# Tuning a minibinder against shikimate kinase

The target was shikimate kinase from Actinomycetes.

Target sequence: MTGPQSEPSRHGRPSDPVQPVQPVQPEGGDRLIVIIGPPGAGKSTVGRRLALALDVPFIDTDASIEATTGMKIPEIFIDHGEAYFRERERAAVITALSRESGVVSLGGGAVLDPETRRDLAAHTVVLLMASLAAAAPRVGLTGSRPLLLGSPRREWLRLMRERAPIYRGCATITVDTDDVEPDGVTRRVLDGLADLSRRGDRKDED

Starting binder: MRELIRLIAEALRALRESDSLSVEVRVPGGIARARYDPDYRVLTLTGDTADRRLTVQIKLDADGRIERMRVELTPSER

Here is the predicted structure of the unmutated complex.
């Protein structure tokens, strides 16, 4: 893969409002950034901030499914079943990945579809990862003793046993979100993207 | 119906004891299945006999309490 040369003045001086479009962006670079990860990793929050920083649209496939069906996702499961939901989920992923640019947040289970994993190979995929301790407050697992499913720790272990290898197999960049505020996570993602671009620029002639 | 309800109870027990988000248990007289989706907190329990399938789908709230439930009885596919 041949990356363009680095752009030494990508961020020009603070400028008046008449400044033209940014200096040359690498042609053929991946302008679609896909965010994956477990519940509680902050995919939507970080994704929106990342999209703002990159001046591109933000797309959440779960929101797209709800918009196109007119139903909340749990109601889709209950009224139409999981197989129907997974069909709608796959369709939403296909549509989101057809865009020329944007930050796309995938529902946590979307990567379980092998076709989706195949499509992701062509894109920059950012995995946001969280431990149980960091995720528990975000997903509402604090202090509760649900009769039906047992402890929150066991539920997290089941999730990670099934999904962690799949997430890692899809990821171009992995960012640990433990003890980091969303702005800090966003910064780490931006740093990782910049590092990836610099590696592309230096890979020529190997 | 009693056998189907027993299969539903077996499905839940098996999931609670499992290290997986889904289980299948074959017993005399039927198959018990459970699957949990942690992204949306939806639990699906299925009991299959030779001719009937009972499906129970449950939406759980953040505290793990039942928010909504649907029960459906259908013919088995085989």

Every structure and outcome described here came from computation, and none was measured in an experiment.

## 1. D19T and R68P

Binder Asp19, in a loop, formed a salt bridge with target Arg154 and contacted Arg161. Binder Arg68, on strand 5, paired with target Glu75 and Asp79 and lay against Ile78.

The calculation strongly disfavored this candidate, so the starting design remained the reference. No reliable pose emerged. Lost charge pairs may have contributed, as may proline's disruption of strand hydrogen bonding.

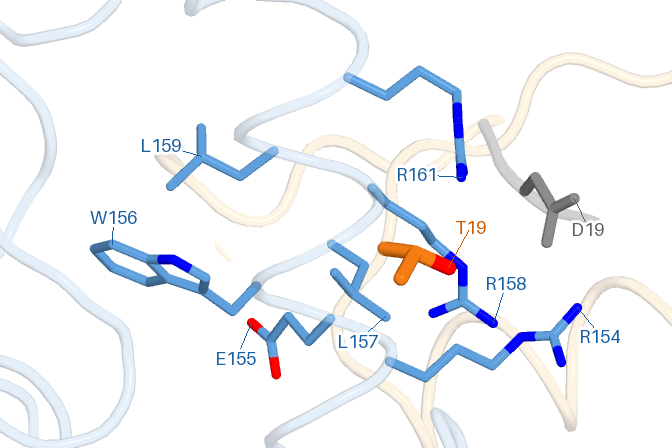
D19T overlaid on the reference pose near target Arg154 and Arg161, with the old side chain gray, the new one orange and target residues blue. Here and below, any dashes link polar atoms that lie close in one sampled model; only those that persist from model to model count as bonds in the text.

## 2. L15V, R16M and K59Y

In the binder's helix, Leu15 hydrogen-bonded through its backbone to target Arg158. Binder Arg16 bonded to the backbone of target Leu147 and Leu148 and also contacted Leu149, Arg154 and Arg158. Binder Lys59, on strand 4, rested on target Pro74.

This candidate was inferior by the score and was dropped. Its placement was uncertain, though methionine could not have reproduced arginine's side-chain hydrogen bonds.

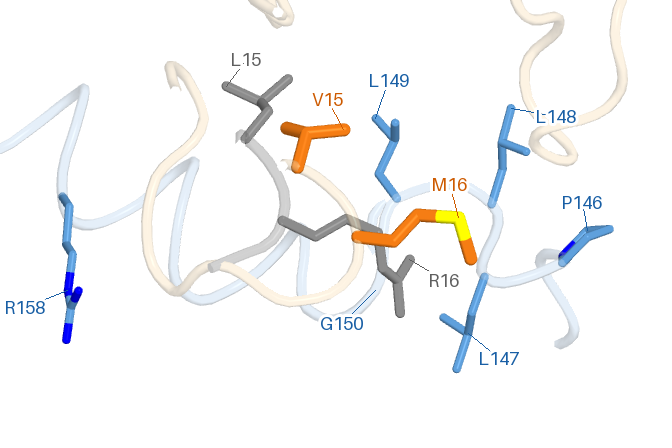
R16M and L15V beside target Leu147, Leu148, Leu149 and Arg158.

## 3. D37Y and Q57R

On strand 2, binder Asp37 touched target Phe77 and paired with Arg86, but sat near the like-charged Glu82. On strand 4, binder Gln57 bonded to the backbone of target Phe77 and touched Ile78.

The modelled interface improved, and this candidate became the reference. Binder Tyr37 kept target Phe77 and hydrogen-bonded to Glu82, while binder Arg57 lay against target Ile78 and Gly81. Binder Leu21 and Pro38 also reached target Leu159. Relief of charge repulsion plausibly helped, but neither swap was tested alone.

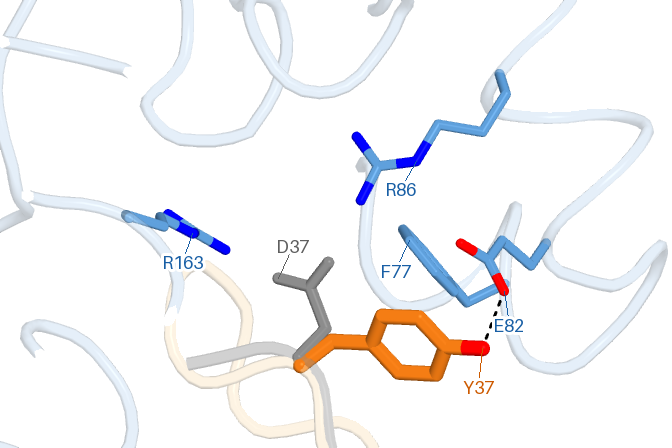
D37Y among target Phe77, Glu82, Arg86 and Arg163.

## 4. A50P and R70K

Binder Ala50 occupied a loop with no persistent target contact. Binder Arg70, on strand 5, touched target Ile78 and paired with Asp79.

The score was essentially unchanged, and the reference stood. Binder Pro50 found no steady partner, and Lys70 retained only target Ile78, suggesting that this salt bridge was dispensable.

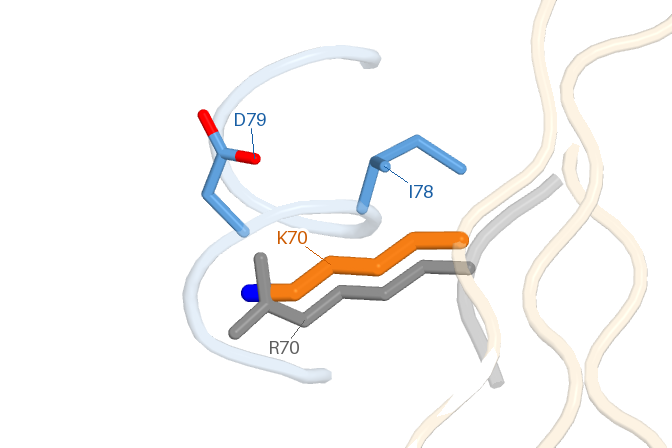
R70K next to target Ile78 and Asp79.

## 5. R68M

In the reference, binder Arg68 lay across target Glu75 and Ile78, forming a salt bridge with the glutamate.

The calculation had no real preference, so arginine stayed. Methionine only grazed target Pro74, Glu75 and Ile78. This charge pair apparently mattered little, pointing to proline or D19T as the likelier trouble in the first candidate.

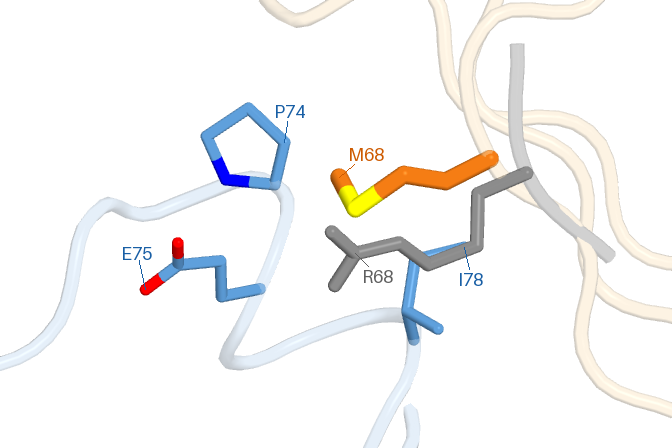
R68M near target Pro74, Glu75 and Ile78.

## 6. L21W, L60M and G64W

Binder Leu21, in a loop, rested on target Arg158 and Leu159. Binder Leu60, on strand 4, met target Leu148 and Leu149, while the binder's loop residue Gly64 brushed target Pro146 through Leu148.

The modelled interface deteriorated sharply, and the swaps were discarded. Binder Trp21 engaged target Glu155 instead, binder Met60 kept only target Leu148, and binder Trp64 reached target Gly140, Leu141 and Leu149. Backbone hydrogen bonds from binder Leu15 and Ser18 to target Arg158 disappeared, so the added bulk may have displaced the end of the helix.

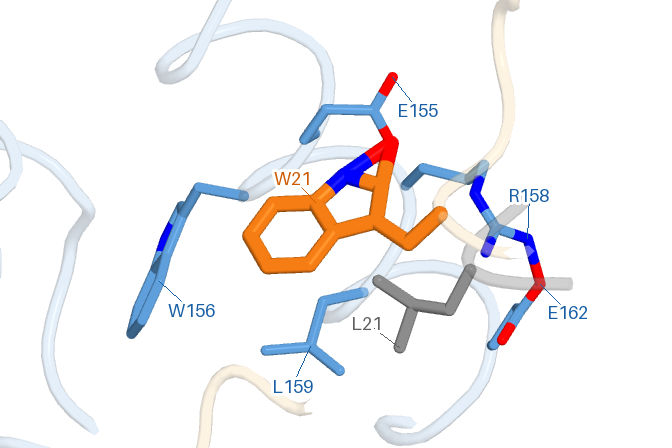
L21W with target Glu155, Arg158, Leu159 and Glu162.

## 7. A9G, L15F and R70K

In the binder's helix, Ala9 had no steady partner, and Leu15 offered only its backbone to target Arg158. Binder Arg70 contacted target Ile78 and Asp79.

Superior by the score, this candidate became the reference. Binder Phe15 kept the backbone bond and added packing against target Leu149 and Arg158, while binder Asp19 gained a salt bridge to target Arg161. Binder Gly9 made no steady contact, and Lys70 touched only target Ile78. The ring seemed the likeliest contributor, since aromatics suit both leucine and arginine neighbors, but its effect was not isolated.

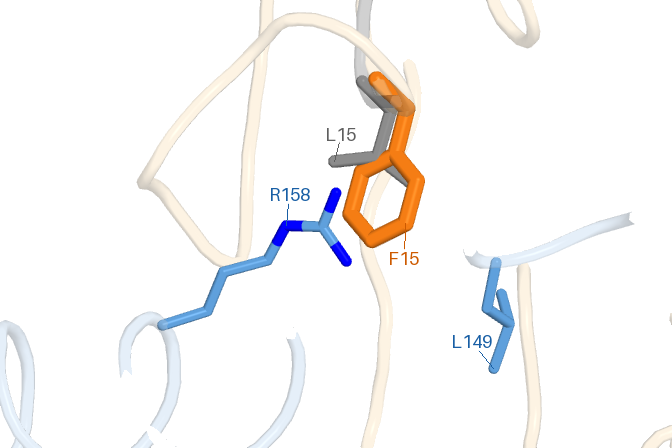
L15F beside target Leu149 and Arg158.

## 8. L12M

Leu12, in the binder's helix, leaned on target Leu148.

The modelled interface held about level, and leucine was retained. Methionine made the same contact, although binder Arg16 lost its packing on that target leucine. Either hydrophobic side chain appeared adequate.

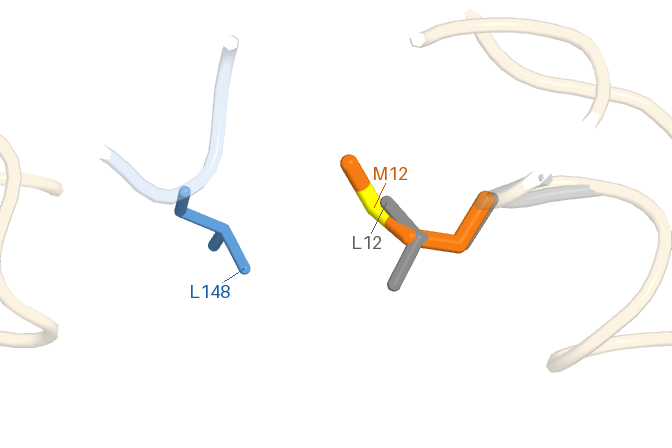
L12M against target Leu148.

## 9. L12V, L21I and R41T

Binder Leu12 touched target Leu148, and binder Leu21 nestled among target Arg158, Leu159 and Glu162. Binder Arg41, on strand 3, only skimmed target Val139.

The combination was far inferior by the score and was set aside. Without a dependable pose, contacts could not explain why. All three replacements branch at the beta carbon, which might have strained the local backbone.

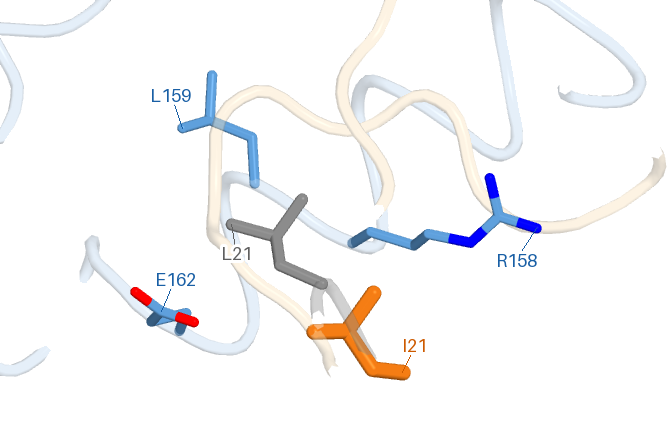
L21I overlaid on the reference pose near target Arg158, Leu159 and Glu162.

## 10. E17I, D39I and L43Y

The backbone of Glu17, in the binder's helix, bonded to target Arg154. Binder Asp39, in a loop, touched target Gly108, bonded to the Gly109 backbone and paired with Arg163. Binder Leu43, on strand 3, met target Leu148 and Leu149.

These swaps were heavily disfavored by the calculation, leaving the reference in place. Binder Ile17 had no steady contact, Ile39 touched only target Pro39, and binder Tyr43 kept both target leucines. Losing the aspartate's polar contacts was a plausible cause, though the effects were entangled.

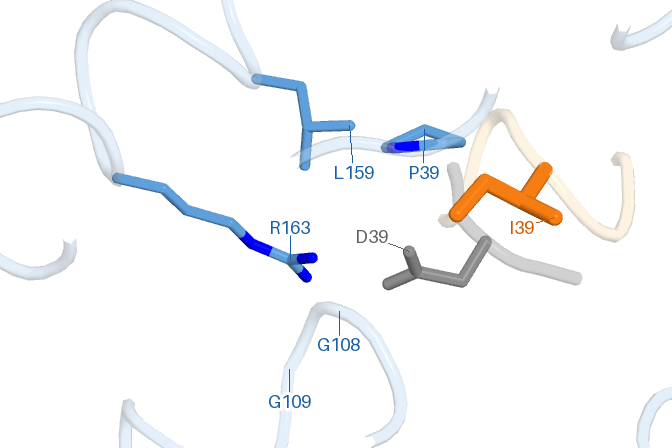
D39I among target Pro39, Gly108, Gly109 and Arg163.

## 11. D39N

This swap changed only binder Asp39, the partner of target Gly108, Gly109 and Arg163.

The modelled interface deteriorated greatly, so aspartate stayed. Asparagine hydrogen-bonded to target Arg163 but lost the salt bridge and both glycine contacts. Because the two side chains are nearly the same size, the negative charge was probably what mattered.

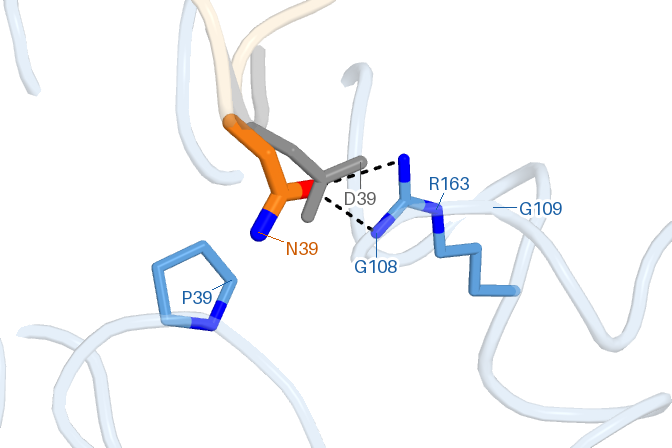
D39N near target Gly108, Gly109 and Arg163.

## 12. L21Y

Binder Leu21 sat against Arg158, Leu159 and Glu162 on a target helix.

The calculation disfavored tyrosine, and the reference held. The ring kept target Arg158 and Leu159 but lost Glu162, while binder Arg16 and Glu17 lost hydrogen bonds to target Leu148 and Arg154, respectively. As with tryptophan, a large ring here may have disturbed the nearby binder helix.

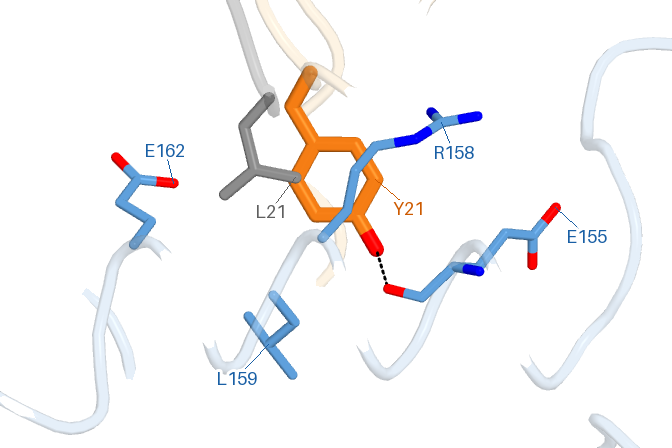
L21Y beside target Glu155, Arg158, Leu159 and Glu162.

## 13. Y37R

Binder Tyr37 lay against target Phe77 and Glu82, hydrogen-bonding to the latter.

The candidate roughly tied with the reference and was not adopted. Arginine touched both residues and formed a salt bridge with target Glu82, but approached the positive Arg86. Attraction and repulsion may have offset each other.

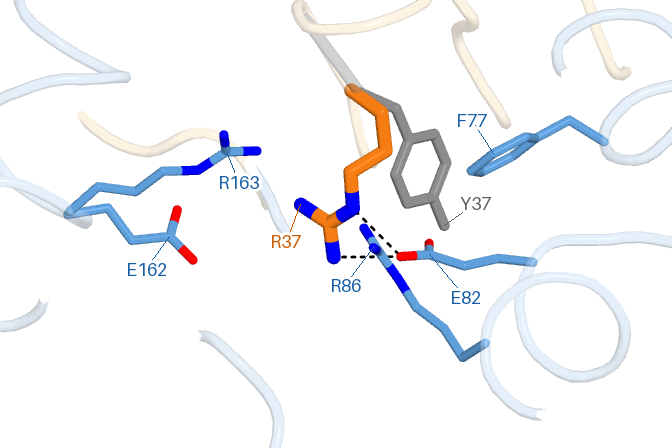
Y37R among target Phe77, Glu82 and Arg86.

## 14. V42F and A62T

Binder Val42, on strand 3, contacted target Pro74 and Phe77. Binder Ala62, in a loop, just reached target Gly140.

By the score the pair was inferior, and neither swap was kept. Binder Phe42 added target Ile73, and binder Thr62 grazed target Gly140 and Arg145. However, binder Arg35 and Arg68 lost salt bridges to target Glu162 and Asp79, respectively, perhaps because extra bulk shifted the sheet.

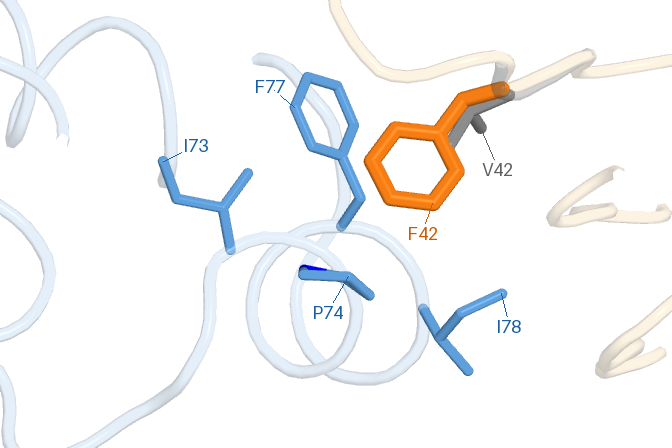
V42F near target Ile73, Pro74, Phe77 and Ile78.

## 15. Y37V

Binder Tyr37 still spanned target Phe77 and Glu82, with its hydrogen bond to the glutamate.

Valine was strongly favored by the calculation and was carried forward. It touched only target Phe77, so added contacts did not explain the gain. A compact, neutral side chain with a preference for strands may have fitted here more easily than aspartate, tyrosine or arginine.

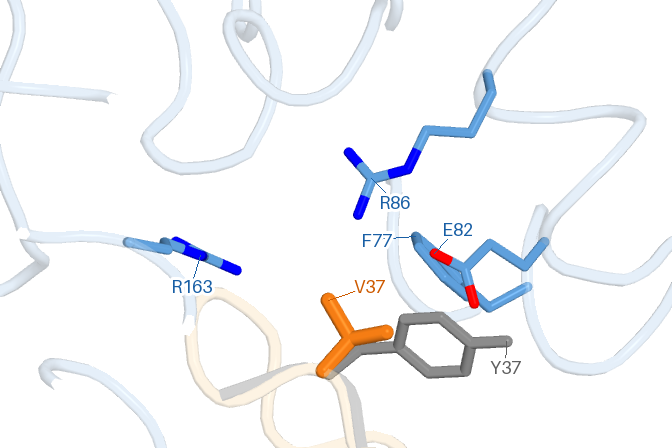
Y37V with target Phe77, Glu82, Arg86 and Arg163.

## What the predictions favored

Candidate 15 was the best overall, carrying A9G, L15F, D37V, Q57R and R70K, and its predicted interface was far superior to the starting one.

Final binder: MRELIRLIGEALRAFRESDSLSVEVRVPGGIARARYVPDYRVLTLTGDTADRRLTVRIKLDADGRIERMKVELTPSER

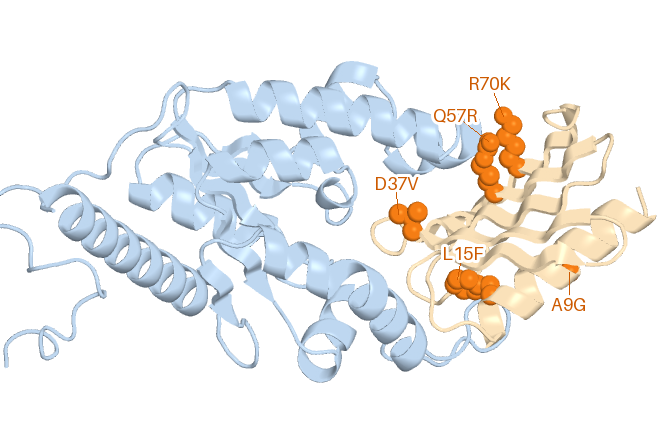
The final complex, with the target pale blue, the binder pale orange and side chains that differ from the start as orange spheres.

The clearest predicted preferences were for a negative charge at binder position 39, facing target Arg163, and a compact hydrophobic residue at binder position 37, against target Phe77. The predictions also favored leucine at binder position 21 and, less certainly, phenylalanine at 15, both beside target Arg158.

Other contacts in the best model were not tested singly. Binder Asp19 paired with target Arg154 and Arg161, binder Arg16 and Leu60 held the target loop around Leu148, and binder Arg57 met target Ile78. Binder Tyr40, never swapped, bonded to target Asp62 amid Ile73, Phe77 and Phe85.

Binder positions 12 and 68 tolerated methionine. The predictions argued against neutralizing binder Asp39 or placing large rings at position 21 and, from combined swaps only, against extra bulk at 42 or proline in strand 5.